Interviewer: The target is a PqqD family protein from an unclassified Sphingomonas.

Target sequence: MDIAPDAIIVRTSEALATEVDGEVVLIRIEDGVYFGLDQIGTEIWRRLAAPKQVSVLFEELREHFEGDSGRIEQETLAFLAELAENRLVLPA

Starting binder: NFARIAKFVFYVDEETGEVKMAEGYDPTKEELEEFIDMLEKVIKELEKEYPNDGEMQKIIEERKELLKKSKEKLAKQ

Here is the predicted structure of the unmutated complex.
């Protein structure tokens, strides 16, 4: 799935989110499938609490994480694509 | 990988009453233990967050039944 930098991403309303030991667990309501996010995935999920433009998310993550900005962007896109494939986030 | 998603597909098979994973696979002992640990914590957090929400209580009860069946299956291994 190709996600453009100007796309706005929102969390699905069809999953429950809770935190267990500082990491997010999502329950997809339609079929009860559980998704556990690691520490970095949890940080990204928290930043999607309100609709978020992808380019803005990249800026926030670059300020939050040390490292190669191109790598951060590439890996963040892969994570967002996986969330979208599992119907946990949508385009606004 | 930078950020990781772990997917847990566990359900009670309606025909057999057995806890199964995706595509009908039986969980290993370790997979079942990991799921039970996560599910116990999730139920505890949901009960704290939604103590008087009737629709959420139905979801919590369904999760508690899955937990019960998962623990019964673990005890047989």
């Amino acid at each position: 799935m190709d996600i453009a930098p100007d796309a706005i991403i929102v969390r699905t309303s069809e999953a429950l989110a809770t935190e267990v030991d500082g990491e997010v667990v999502l329950i997809r309501i339609e079929d009860g499938v559980y998704f556990g996010l690691d520490q970095i995935g949890t940080e990204i999920w928290r930043r999607l609490a309100a609709p978020k433009q992808v380019s803005v998310l990249f800026e926030e993550l670059r300020e939050h994480f040390e490292g190669d900005s191109g790598r951060i962007e590439q890996e963040t896109l892969a994570f967002l694509a996986e969330l979208a494939e599992n119907r946990l986030v949508l385009p606004a | 990988n930078f950020a990781r998603i772990a997917k847990f597909v566990f359900y009670v098979d309606e025909e057999t009453g057995e806890v199964k994973m995706a595509e009908g696979y039986d969980p290993t002992k370790e997979e079942l233990e990991e799921f039970i640990d996560m599910l116990e914590k999730v139920i505890k957090e949901l009960e704290k967050e939604y103590p008087n929400d009737g629709e959420m209580q139905k979801i919590i009860e369904e999760r508690k039944e899955l937990l019960k069946k998962s623990k019964e299956k673990l005890a047989k291994q």

Designer: However plausible they seem, all structures and binding effects here are computed, not measured.

Interviewer: Does Arg63Phe, in the binder's second helix, leave predicted binding better or worse than the starting design?

Designer: Worse. Arg63 hydrogen-bonds to the target's Tyr34. Phenylalanine rests against the target's Ile27 and Tyr34 but cannot make that bond, and binder Val42 loses contact with target Thr18. The new packing apparently does not repay those losses.

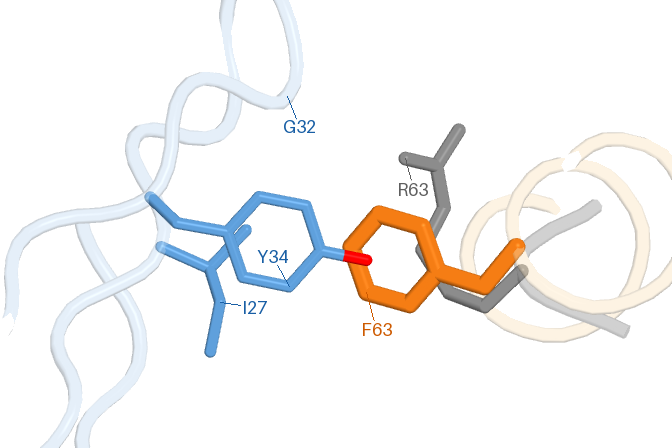
Arg63Phe near target Ile27, Gly32 and Tyr34, with the old side chain gray, the new one orange and target residues blue. Only one of the repeated predictions is pictured each time, with dashes for its possible hydrogen bonds; only those that persist from model to model count as bonds in the text.

Interviewer: Should Glu49Phe, in the first helix, be considered a downgrade from the running best?

Designer: Yes, a predicted downgrade. Glu49 hydrogen-bonds to the target's Thr18, whereas phenylalanine finds no lasting partner. A large oily ring with nothing to bury against is probably a poor fit here.

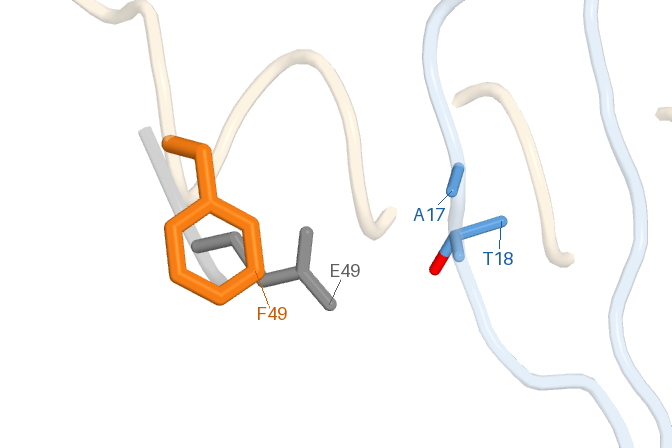
Glu49Phe with target Ala17 and Thr18.

Interviewer: Is Phe35Tyr, in that same binder helix, harmful or helpful to the complex?

Designer: Harmful, by prediction. The binder's Phe35 packs against target Tyr34, while tyrosine only grazes it, although binder Arg63 gains some packing there. The added hydroxyl may keep the ring from settling into a nonpolar contact.

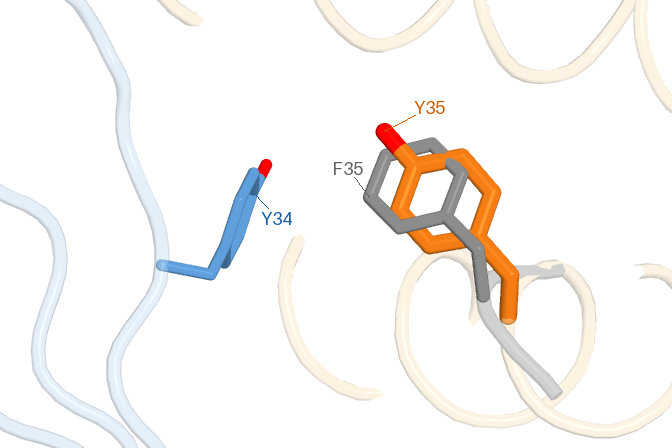
Binder Phe35Tyr with target Tyr34.

Interviewer: What's the predicted outcome of Ala6His, in the binder's strand?

Designer: No meaningful shift. Both residues make a backbone hydrogen bond with the target's Gly36, which needs no particular side chain. Binder Phe2 picks up a contact with target Thr76, to no evident benefit.

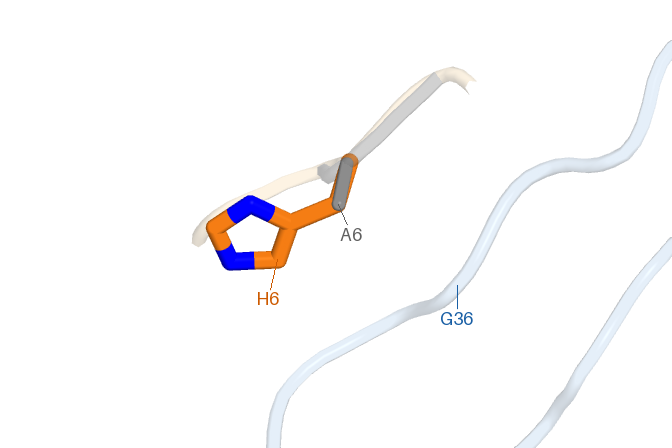
Ala6His with target Gly36.

Interviewer: Would Ala6Lys be expected to bind less well than the running best?

Designer: No, it is predicted to bind better, and it becomes the running best. Position 6 keeps the same backbone bond to target Gly36, so its contacts do not explain the gain. A positive charge might suit this acidic target, but that is conjecture.

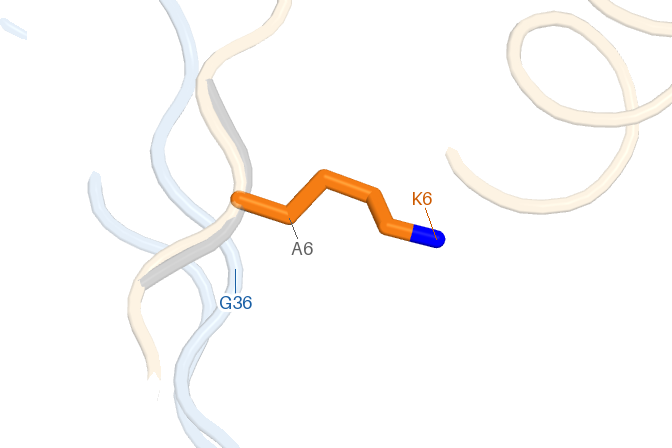
Ala6Lys with target Gly36.

Interviewer: Tell me whether Lys7Trp, next along the strand, makes modelled binding better or worse.

Designer: Far worse. Despite lying near the target's positively charged Arg28, Lys7 packs against target Val33 and Phe35 and, in the running best, hydrogen-bonds to Asn86. Tryptophan retains only the Phe35 contact, and binder Phe8 stops packing against target Tyr34. A slender, flexible chain seems to fit where the bulky ring cannot.

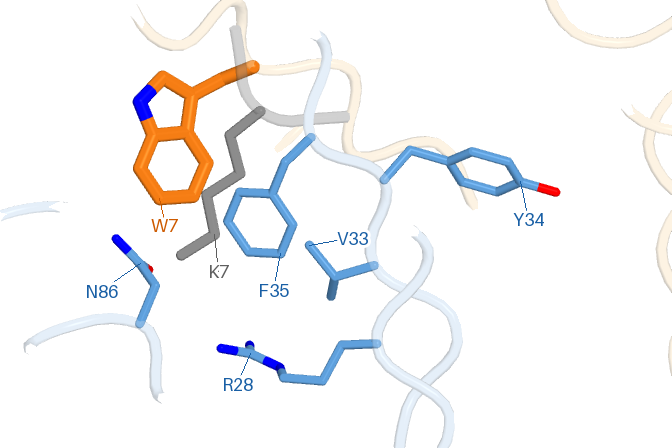
Lys7Trp with target Arg28, Val33, Tyr34, Phe35 and Asn86.

Interviewer: Does Arg4Tyr, in the loop before the strand, count as a downgrade?

Designer: No, the prediction is essentially a lateral move, and Arg4 stays. Either residue lies against the target's Asp38 and hydrogen-bonds to it through the backbone. That probably explains why the positive charge is dispensable, even beside an aspartate.

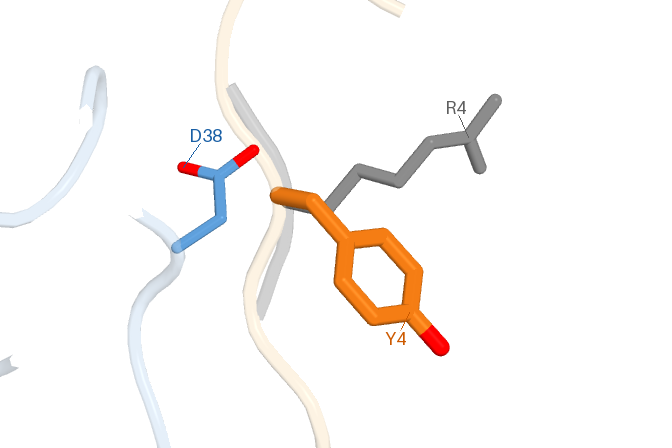
Arg4Tyr with target Asp38.

Interviewer: Does Glu45Ile, in the first helix, harm or help?

Designer: It harms predicted binding. Glu45 rests on the target's Thr18. Isoleucine touches target Val20 instead, and binder Glu49 loses its hydrogen bond to Thr18. The branched, nonpolar side chain seems to trade a useful fit around the threonine for a less useful contact.

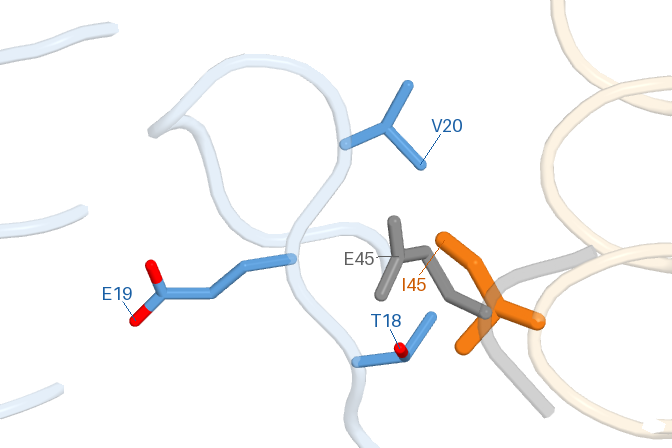
Glu45Ile with target Thr18, Glu19 and Val20.

Interviewer: What does Glu49Asn do to computed binding?

Designer: Nothing meaningful, so Glu49 remains. The shorter asparagine hardly reaches target Thr18, and the hydrogen bond disappears. This suggests that the bond is expendable, and that phenylalanine's trouble here has more to do with its bulk or oiliness.

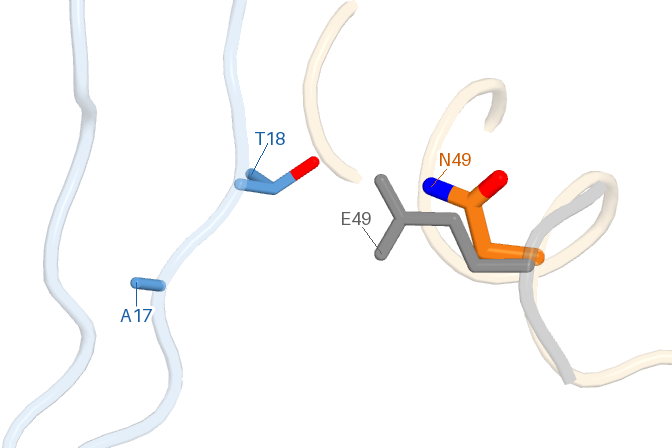
Glu49Asn with target Ala17 and Thr18.

Interviewer: Would the Arg63Trp variant bind less well than the running best?

Designer: Yes, far less well, according to the prediction. Like phenylalanine, tryptophan replaces the hydrogen bond to target Tyr34 with packing against Ile27 and Tyr34, and binder Val42 again parts from target Thr18. Both rings may disturb how the helices sit, the larger one more severely.

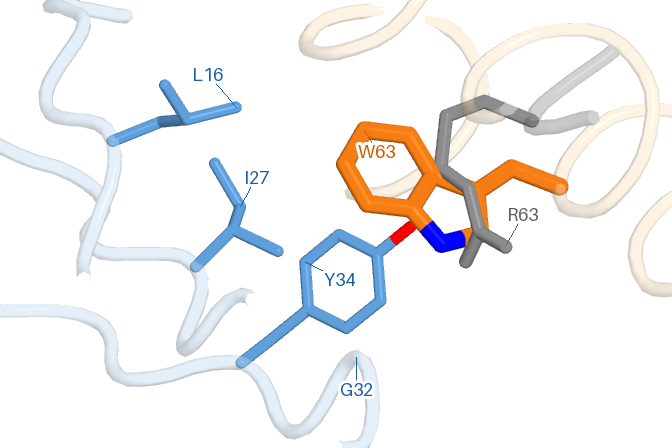
Arg63Trp with target Leu16, Ile27, Gly32 and Tyr34.

Interviewer: Does Ile5Thr, in the strand, leave things better or worse?

Designer: Predicted binding is much worse. Ile5 nestles among the target's Phe35, Leu37, Phe79, Glu82 and Leu83, a largely hydrophobic pocket. Threonine reaches only Leu37 and Phe79. It is also branched, but being smaller and polar, it probably underfills the pocket and puts a hydroxyl in oily surroundings.

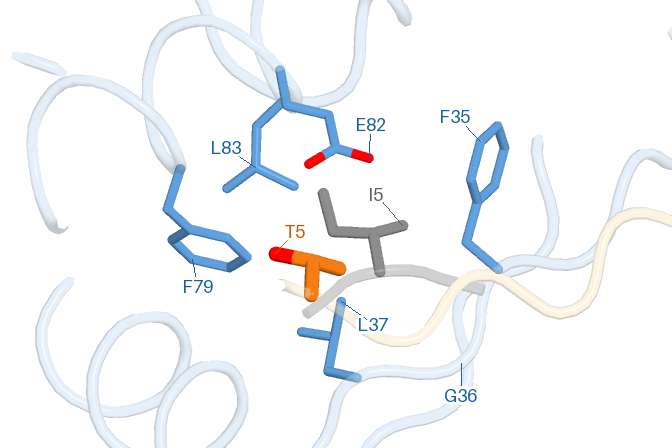
Ile5Thr with target Phe35, Gly36, Leu37, Phe79, Glu82 and Leu83.

Interviewer: With Lys6 now in place, should binder Phe35Tyr be considered a downgrade?

Designer: Yes, it is again a predicted downgrade. Tyrosine keeps only a glancing contact with target Tyr34. Binder Val42 and Arg63 both gain packing on that residue, but apparently cannot stand in for the phenylalanine.

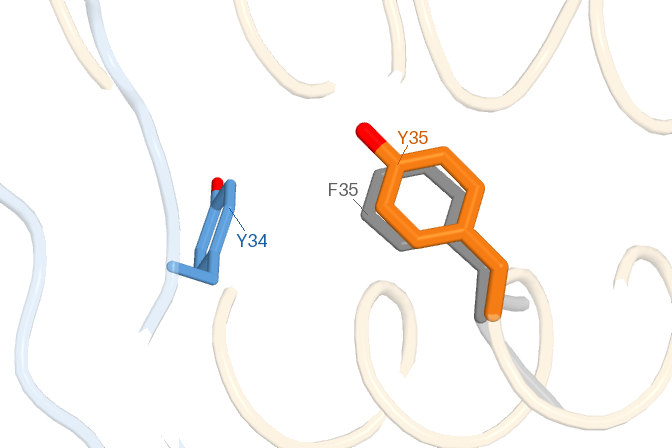
Binder Phe35Tyr, in the design carrying Lys6, with target Tyr34.

Interviewer: Is Leu39Phe, a helical turn further on, harmful or helpful?

Designer: Harmful in the model. Both side chains touch target Tyr34, but the binder shifts position. Its Phe8 now makes a backbone bond with target Gly36 and its Phe10 with Tyr34, while Val9 meets target Phe35. Binder Ala3 leaves target Ile40 and Phe79, and Arg4 loses its backbone pairing with Asp38. The extra bulk seems to push the strand out of its original register.

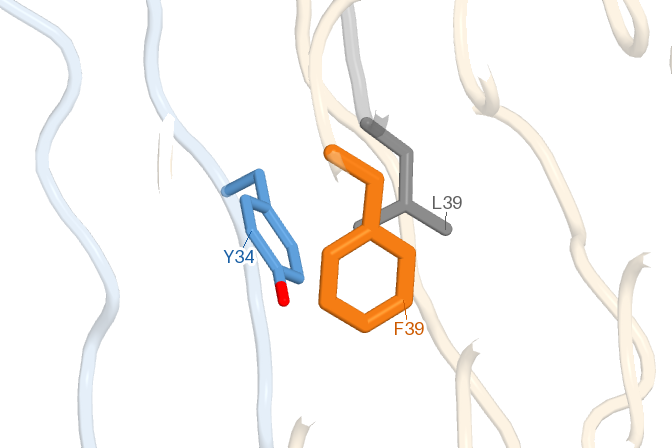
Leu39Phe with target Tyr34.

Interviewer: What's the binding outcome of Phe8Ile, in the strand?

Designer: A predicted improvement, and it joins Lys6 in the running best. Isoleucine preserves both the backbone bond and the packing with target Tyr34, while binder Lys7 loses its hydrogen bond to target Asn86. The contacts do not account for the gain, though isoleucine's preference for strands may help.

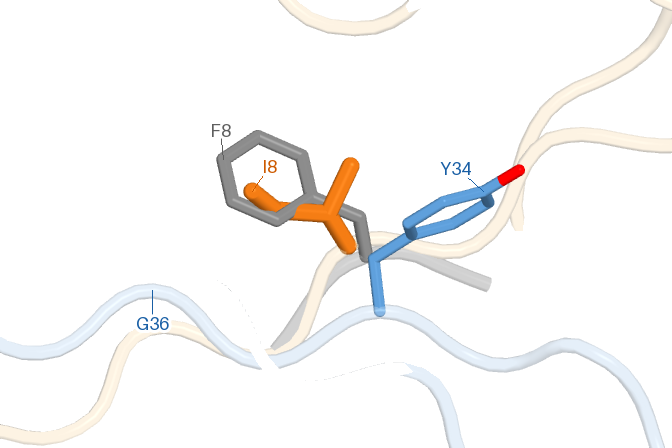
Phe8Ile with target Tyr34 and Gly36.

Interviewer: Would Asn1Ser, at the binder's amino terminus, weaken binding?

Designer: No, it is expected to bind better, so Ser1 is carried forward too. Neither residue makes a persistent contact with the target, which leaves the improvement unexplained.

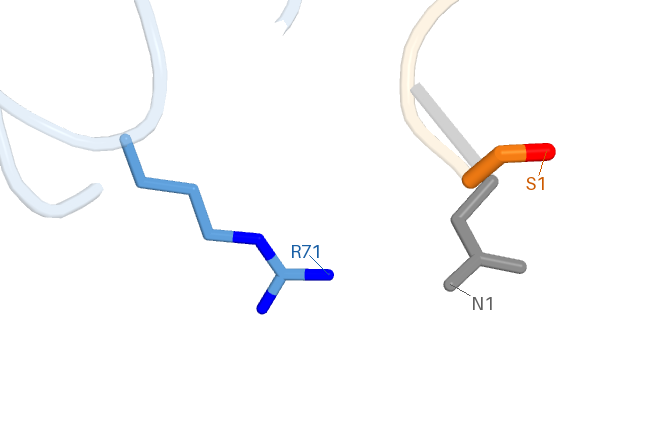
Asn1Ser with target Arg71.

Interviewer: Is Lys7Asn better or worse than the running best?

Designer: Far worse, as modelled. Asparagine removes the like charge near target Arg28 and still touches target Phe35, but loses Val33, just as tryptophan does. The Asn86 bond is already absent from the running best, so the likelier common cause is losing lysine's long reach across Val33 and Phe35.

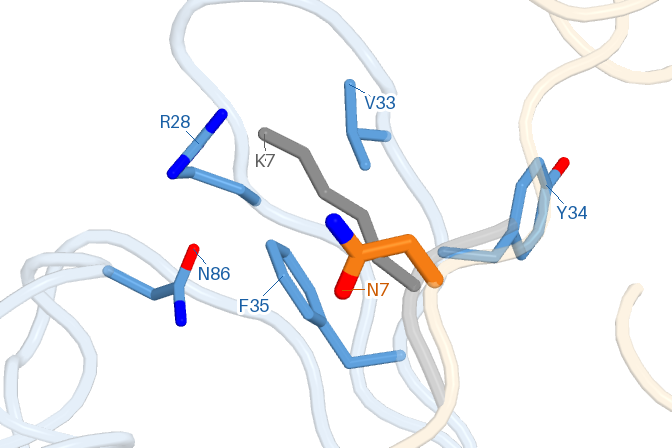
Lys7Asn with target Arg28, Val33, Tyr34, Phe35 and Asn86.

Interviewer: Which design comes out best overall?

Designer: The one carrying Ala6Lys, Phe8Ile and Asn1Ser. It is predicted to bind far better than the start, with a confidently modelled interface.

Final binder: SFARIKKIVFYVDEETGEVKMAEGYDPTKEELEEFIDMLEKVIKELEKEYPNDGEMQKIIEERKELLKKSKEKLAKQ

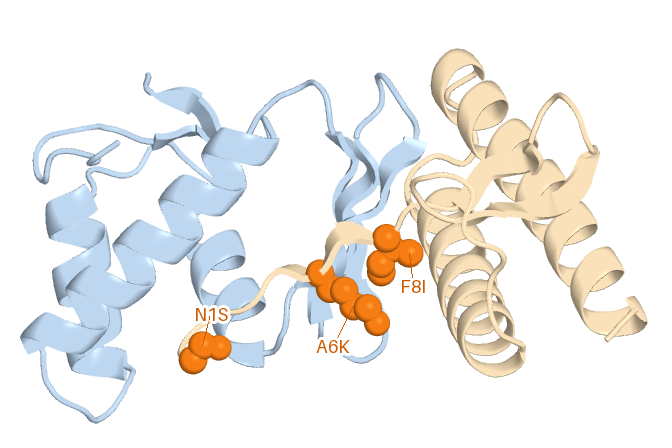
The whole final complex, with the target pale blue, the binder pale orange and side chains that differ from the start as orange spheres.

Interviewer: What does this target want from a binder?

Designer: The predictions favor a strand and its preceding loop paired with the target's backbone, with binder positions 4, 6 and 8 bonding to target Asp38, Gly36 and Tyr34. Those positions accept substitution, with lysine preferred at 6 and isoleucine at 8, as is serine at the terminus. The positions between them look stricter: hydrophobic isoleucine at 5, against target Phe35 and Leu37, and long, flexible lysine at 7, across Val33 and Phe35.

Around target Tyr34, they favor the binder's Phe35 and Leu39 for packing and Arg63 for hydrogen bonding. Near target Thr18, glutamate is preferred over isoleucine at 45, and either glutamate or asparagine serves at 49. Other modelled contacts go untested by edits, including binder Phe2 and Ala3 against the target's helices, Lys41's salt bridge to target Asp21, and Leu46, Met56 and Ile59 around target Leu16.

The predictions argue against a small polar residue at 5, tryptophan or asparagine at 7, a hydroxyl on the ring at 35, and aromatic replacements at 39, 49 or 63.